Shaping a nanobody against a DUF6980 domain-containing protein

A phenylalanine on a loop marks this site on the target, a DUF6980 domain-containing protein. The starting nanobody meets its ring with framework residues and with CDR3, the third of its binding loops. All structures and outcomes here come from computation, and none has been measured.

Target: MKEHNCKEMRLFLLNPERPIKYEPVFREYYIEIKGSFNVITMAYCPWCGTKLPKELRGEFFDILDEQGIETDIGEYTKDERIPAEFRTDEWWKKRGL

Starting binder: ELQLVESGGGLVQAGGSLTVSCAASGRTKNIYARGWSRQAPGKERELVAGIYDFGAKRYADSVKGRFTISRDNAKNTLYLQMNSLKPEDTAMYYCAAVVYPPGQPWSPDGIIYWGQGTQVTVSG

Computed backbone of the complex, before any changes:
Amino acid sequence: MKEHNCKEMRLFLLNPERPIKYEPVFREYYIEIKGSFNVITMAYCPWCGTKLPKELRGEFFDILDEQGIETDIGEYTKDERIPAEFRTDEWWKKRGL
Amino acid sequence: ELQLVESGGGLVQAGGSLTVSCAASGRTKNIYARGWSRQAPGKERELVAGIYDFGAKRYADSVKGRFTISRDNAKNTLYLQMNSLKPEDTAMYYCAAVVYPPGQPWSPDGIIYWGQGTQVTVSG
């Protein structure tokens, strides 16, 4: 699996003013740090205690490198230089990651 | 090594607009986030706007609705469009990039690279 969507996580993620975020392309659960460009990735859900699924940032770039696709700095969800499946969560869902 | 060079600063009258740019060169892989901070004399450096590699954007409350961060992927260039400028926006504007290898949860913070800054002065 997949994604983690317990009731509390789902409710907390709905409000964009809250610092807990989810990015589906990389399957990253993260916390924004006030005043910093850095984030903190989460390992466990703070409400139900479930270990969160592995983030897939490394795999994303490895697969694009294998396909000879070079994206240096971009908004990957809207970068027309990469295949459409990589602009959503489809790339890892179709691969069973 | 990743290098960041800002440009486009200058003098502008209150209510005016200005675009500052940040060109990135060198080792540009694994940039997790890019953004702008500013520092006025006697004040701490503050985050102004940021954009993550997955496209989410952040803005300081003091600039929301007036400033827009964007990028040009073909030129490896980050922009900050500043509209409705106020004298309190006067500052040295620094481009930043966070280089962050995919890591284990629990930390670590990425390494932040800074440009040399470009001065924006708002008069009137």
């Amino acid at each position: 699996m997949k994604e983690h969507n317990c009731k509390e996580m789902r409710l907390f993620l709905l409000n964009p003013e809250r610092p807990i975020k989810y990015e589906p392309v990389f399957r990253e659960y993260y916390i924004e740090i006030k005043g910093s460009f850095n984030v903190i990735t989460m390992a466990y859900c703070p409400w139900c205690g479930t270990k969160l699924p592995k983030e897939l940032r490394g795999e994303f770039f490895d697969i694009l490198d294998e396909q000879g696709i070079e994206t240096d700095i971009g908004e990957y969800t809207k970068d027309e230089r990469i295949p459409a499946e990589f602009r959503t969560d489809e790339w890892w869902k179709k691969r069973g990651l | 090594e990743l290098q960041l060079v800002e440009s486009g600063g200058g003098l502008v009258q209150a209510g005016g607009s200005l675009t500052v740019s940040c060109a990135a060169s060198g080792r540009t892989k694994n940039i997790y986030a890019r953004g702008w901070s500013r520092q006025a004399p006697g004040k701490e450096r503050e985050l102004v706007a940021g954009i993550y590699d997955f496209g989410a954007k952040r803005y300081a409350d003091s600039v929301k609705g007036r400033f827009t961060i964007s990028r040009d992927n073909a030129k490896n260039t980050l922009y900050l469009q500043m509209n409705s400028l106020k004298p309190e926006d006067t500052a040295m504007y620094y481009c930043a990039a966070v280089v962050y290898p995919p890591g284990q949860p629990w930390s670590p913070d990425g390494i932040i690279y800074w440009g040399q800054g470009t001065q924006v002065t708002v008069s009137g």

Residues are numbered sequentially along each chain. Each mutant is made from, and compared with, the parent sequence, meaning the best design so far.

Mutant 1. Leucines go in place of CDR3 residues Pro105 and Asp109, which graze target Thr41 and Asn38, respectively. The complex is likely no different from that of the parent sequence, which stands. Leu105 meets target Glu55 and hydrogen-bonds through its backbone to Thr41, while Leu109 rests on target Asn38. These polar partners probably offer a hydrophobic side chain little reward.

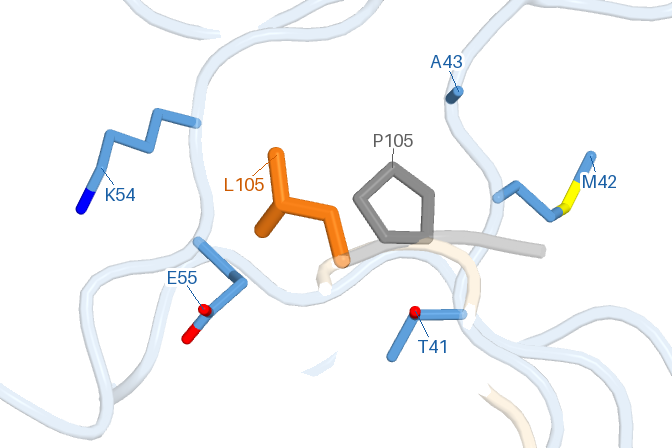
Leucine (orange, new) in place of Pro105 (gray, old), near target Thr41 and Glu55 (blue). The close-ups each come from a single predicted structure, whose polar contacts are dashed; the text counts only contacts that most of the models share.

Mutant 2. Leucine goes in place of CDR2 Asp53, which forms a salt bridge with target Arg57 and both packs against and shares a backbone hydrogen bond with target Tyr76. The mutant shows essentially unchanged predicted binding and is set aside. Leu53 lies against target Phe61 and Tyr76, so nonpolar contact may offset the lost polar bonds.

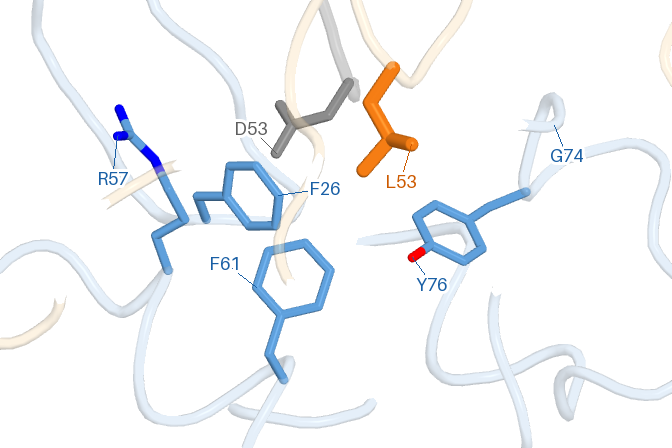
Leucine in place of Asp53, near target Arg57, Phe61 and Tyr76.

Mutant 3. Glutamine goes in place of CDR3 Pro102, which has no lasting target contact. If the binder takes on this change, its engagement will likely be preserved, and the parent sequence stays. Glutamine finds no steady partner either, which may explain the indifference.

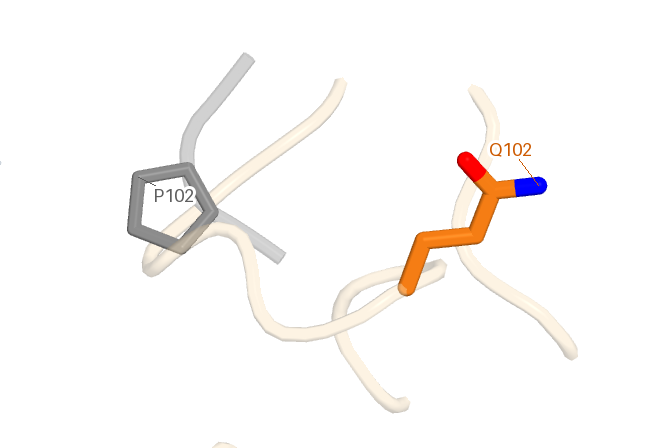
Glutamine in place of Pro102, with the old binder overlaid on the new pose and no target residue nearby.

Mutant 4. CDR3 receives proline in place of Trp106, which brushes target Thr41, and aspartate in place of Gly110, whose backbone hydrogen-bonds to target Asn38. The complex is likely tighter, and this mutant becomes the parent sequence. Pro106 contacts target Arg57 and bonds through its backbone to Thr41, while Asp110 keeps the bond to target Asn38. Both changes restrict backbone freedom and may steady the loop, though neither can be credited alone.

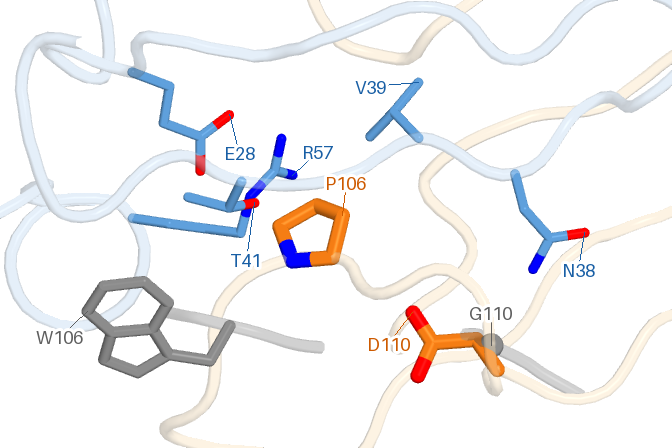
Proline in place of Trp106 and aspartate in place of Gly110, near target Asn38, Thr41 and Arg57, with the old binder overlaid on the new pose.

Mutant 5. CDR1 receives leucine in place of Tyr32, which contacts target Val39 and hydrogen-bonds to its backbone, and methionine in place of Arg34, which leans on target Ile73. The mutant shows improved predicted binding, and both changes are carried forward. Leu32 still meets target Val39, a natural aliphatic partner, while Met34 has no steady contact. The contacts do not clearly explain the gain.

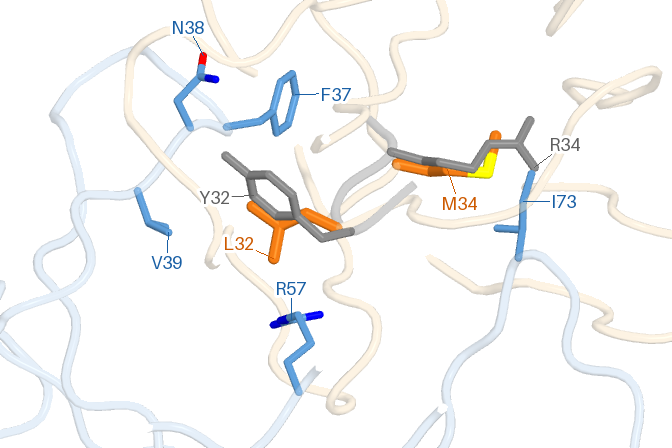
Leucine in place of Tyr32 and methionine in place of Arg34, near target Phe37, Val39 and Ile73.

Mutant 6. Phenylalanine goes in place of CDR1 Ile31, currently without a steady partner, and alanine in place of CDR3 Ser107, which skims target Asn38 and Val39. With these changes, engagement will likely be impaired, so neither is kept. Phe31 reaches target Ile73 and Gly74, Ala107 remains peripheral, and salt bridges appear elsewhere. These added contacts leave the decline unexplained.

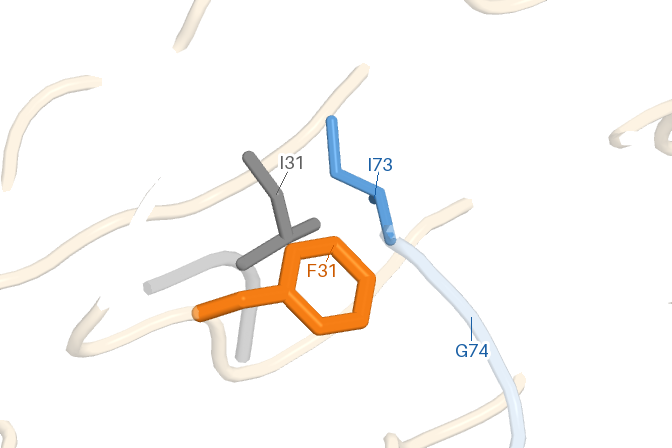
Phenylalanine in place of Ile31, near target Ile73 and Gly74.

Mutant 7. Leucine goes in place of CDR1 Ala33, which only just reaches target Phe37, the loop phenylalanine. The complex is likely tighter, making this the parent sequence. Leu33 packs against the ring, and binder Tyr52 gains contact with target Tyr30 and a hydrogen bond to Glu32. The longer side chain probably covers hydrophobic surface that alanine leaves open.

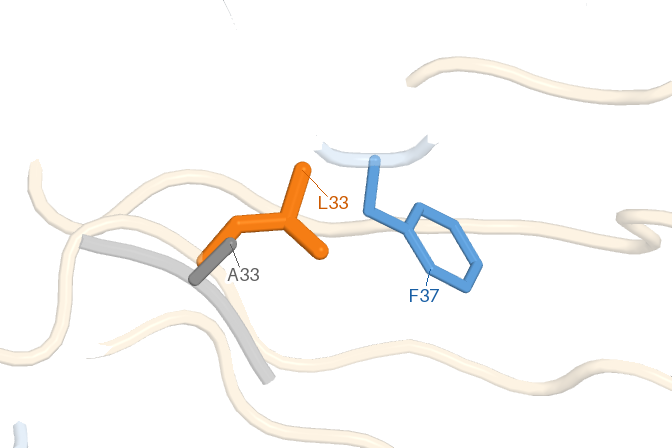
Leucine in place of Ala33, beside target Phe37.

Mutant 8. Lysine goes in place of CDR2 Tyr52, which touches target Tyr30 and Val39 and hydrogen-bonds to Glu32. The mutant shows greatly reduced predicted binding and is dropped. Lys52 still touches target Tyr30 but loses the other contacts and approaches target Arg57. Charge repulsion probably compounds the loss of the ring and its hydroxyl.

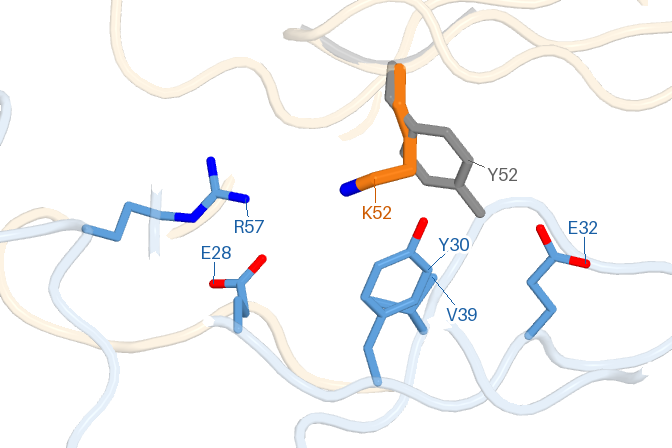
Lysine in place of Tyr52, near target Tyr30, Glu32, Val39 and Arg57.

Mutant 9. Tyrosine goes in place of Leu33, which rests on target Phe37, and threonine in place of Ser107, still skimming target Asn38 and Val39. If the binder takes on both, engagement will likely be severely impaired, so the parent sequence stands. Each new residue keeps its predecessor's contacts, but binder Leu32 loses target Val39, and binder Tyr52 loses target Tyr30 and Glu32. The bulkier Tyr33 may displace its neighbors, although threonine could contribute.

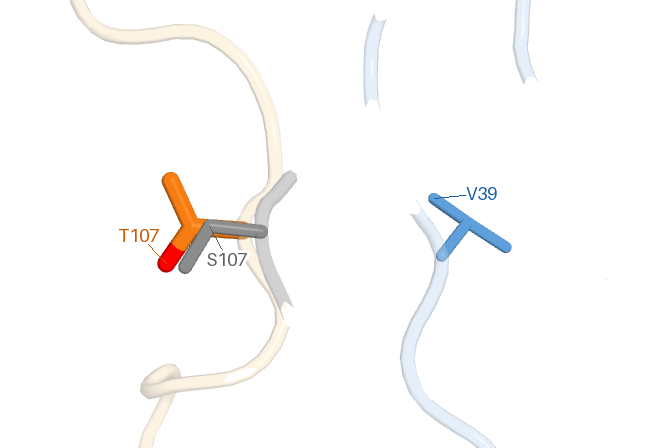
Threonine in place of Ser107, near target Val39.

Mutant 10. Serine goes in place of Leu33, the CDR1 partner of target Phe37. The complex is likely much looser, and leucine stays. Ser33 hydrogen-bonds to the backbone of target Phe37, but this apparently cannot replace hydrophobic packing on the ring.

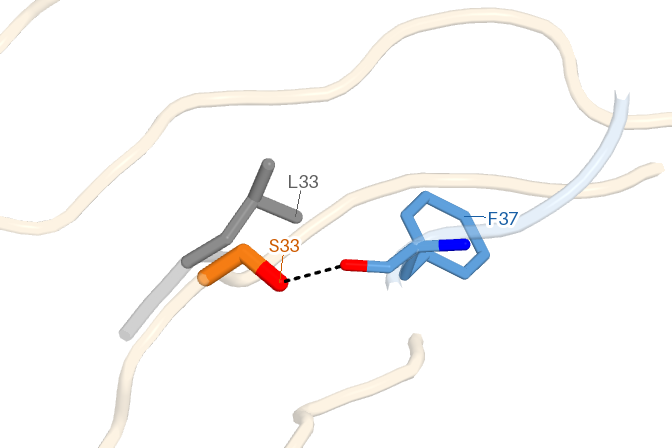
Serine in place of Leu33, beside target Phe37.

Mutant 11. Tryptophan goes in place of CDR3 Tyr100, which lies against target Arg57 and hydrogen-bonds to it. The mutant shows about the same predicted binding and is not adopted. Trp100 contacts target Arg57 and Phe61, so broader packing may balance the missing hydrogen bond.

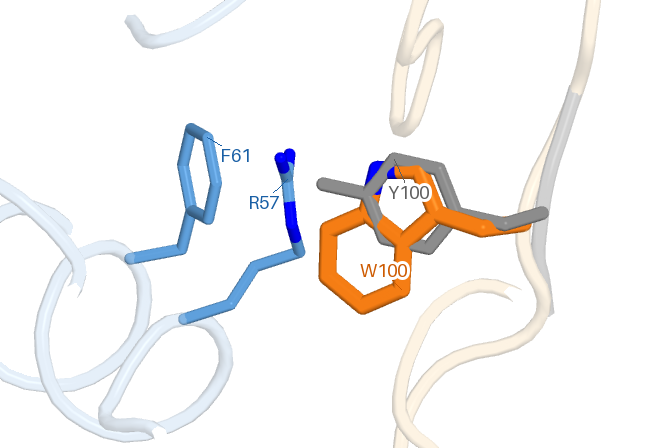
Tryptophan in place of Tyr100, near target Arg57 and Phe61.

Mutant 12. Phenylalanine goes in place of Leu32, which touches target Val39, and asparagine in place of Asp110, whose backbone bonds to target Asn38. With this pair, engagement will likely be greatly impaired, and both are discarded. Those contacts persist and Phe32 also reaches target Arg57, while binder Ile112 loses target Asn38. Either the ring's bulk or the lost negative charge could be responsible.

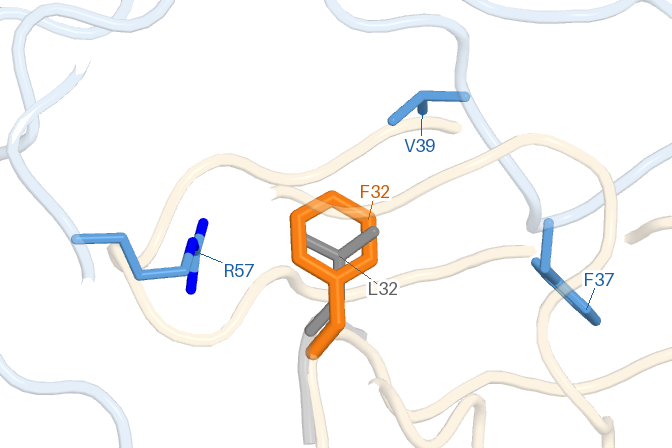
Phenylalanine in place of Leu32, near target Phe37, Val39 and Arg57.

Mutant 13. CDR3 receives threonine in place of Pro105, which contacts target Thr41 and Glu55, and asparagine in place of Pro108, which sits on target Ile40. The complex is likely looser, so both prolines remain. The old contacts survive, and Asn108 adds contact with target Ile33 and a backbone hydrogen bond with Val39. Greater loop flexibility may outweigh these additions.

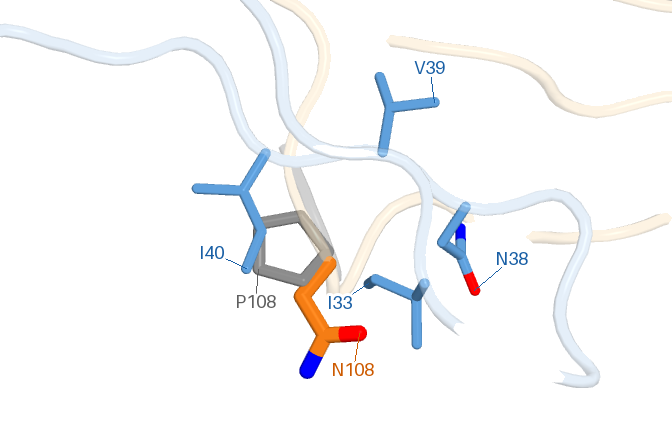
Asparagine in place of Pro108, near target Ile33, Val39 and Ile40.

Mutant 14. Tyrosine goes in place of CDR1 Lys29, which grazes target Thr71 and Asp72, and aspartate in place of Tyr100, the partner of target Arg57. The mutant shows sharply reduced predicted binding and is rejected. It cannot be placed reliably on the target, so its contacts are unknown. Losing the aromatic ring at position 100 is one possible cause, but the changes are not separated.

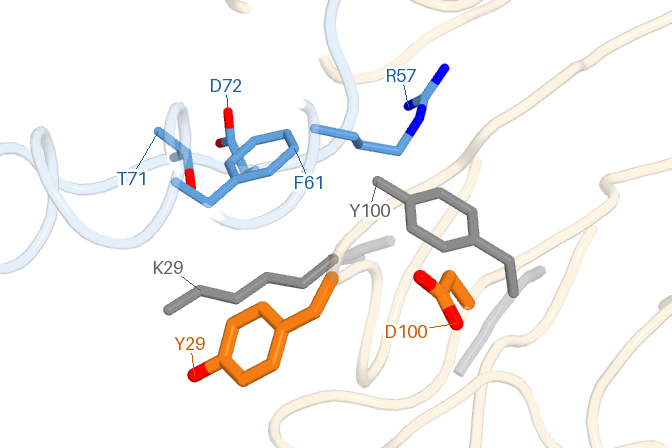
Aspartate in place of Tyr100 and tyrosine in place of Lys29, overlaid on the earlier pose near target Arg57, Phe61, Thr71 and Asp72.

Mutant 15. Tyrosine goes in place of CDR2 Arg58, which lies against target Glu32 and hydrogen-bonds to the backbone of target Ile33 and Ser36. If the binder takes on this change, engagement will likely be severely impaired, so arginine is retained. Tyr58 makes no lasting contact, and binder Tyr52 loses target Tyr30 and Glu32. A single hydroxyl probably cannot span backbone carbonyls as arginine's guanidinium group can.

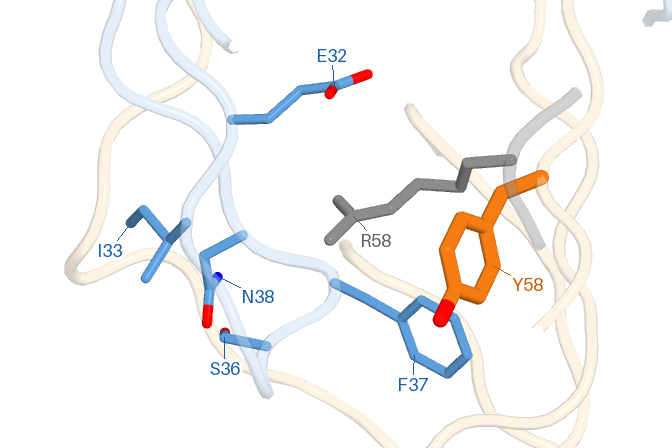
Tyrosine in place of Arg58, near target Glu32, Ile33 and Ser36.

Mutant 16. Glycine goes in place of Ser107, which lightly touches target Asn38 and Val39. The complex is likely no different, and the parent sequence is kept. Gly107 is equally peripheral, suggesting that the serine side chain contributes little.

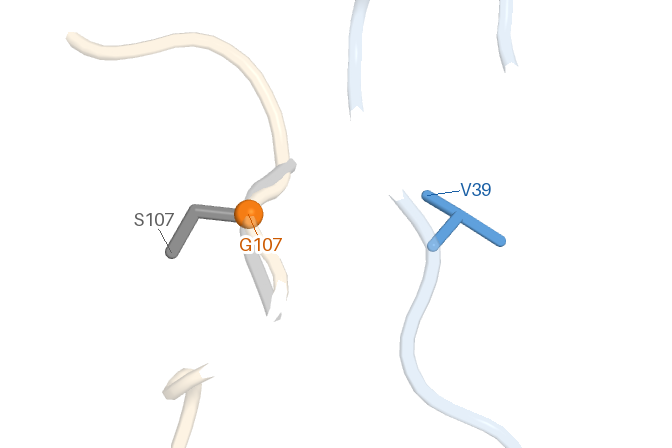
Glycine in place of Ser107, near target Val39.

The best design overall is mutant 7, which differs from the start by Leu32, Leu33, Met34, Pro106 and Asp110. Its interface is modeled with confidence, and it is predicted to bind far better than the starting binder.

Final binder: ELQLVESGGGLVQAGGSLTVSCAASGRTKNILLMGWSRQAPGKERELVAGIYDFGAKRYADSVKGRFTISRDNAKNTLYLQMNSLKPEDTAMYYCAAVVYPPGQPPSPDDIIYWGQGTQVTVSG

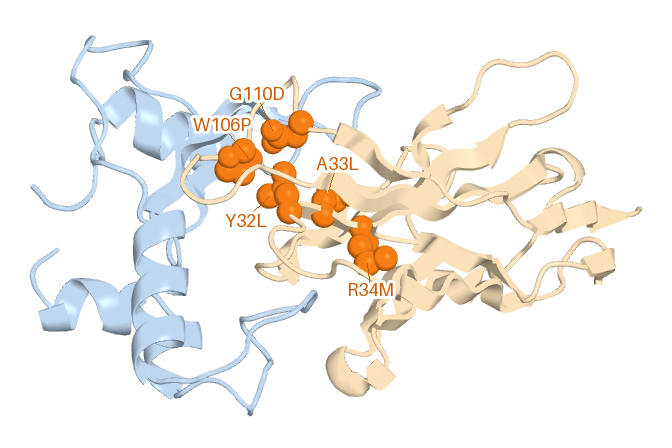
The final complex, with the target pale blue, the binder pale orange and side chains that differ from the start as orange spheres.

The predictions favor a binder that covers target Phe37 with moderately sized hydrophobic side chains, notably Leu33 alongside Leu47, Ala96 and Val98. In CDR2, they favor tyrosine at 52 to pack on target Tyr30 and bond to Glu32, and arginine at 58 to hold the target loop's backbone. Binder position 100 accepts tyrosine or tryptophan against target Arg57. Paired changes also support, less specifically, binder Leu32 with Met34 and a proline-rich CDR3 bearing Asp110, while positions 53 and 102 show some tolerance.

The predictions argue against a small or polar residue at binder position 33, a positive charge at 52 and the loss of Arg58. More tentatively, they disfavor aromatic rings at 32 or 33 and aspartate at 100. Extra contacts alone do not ensure better predicted binding.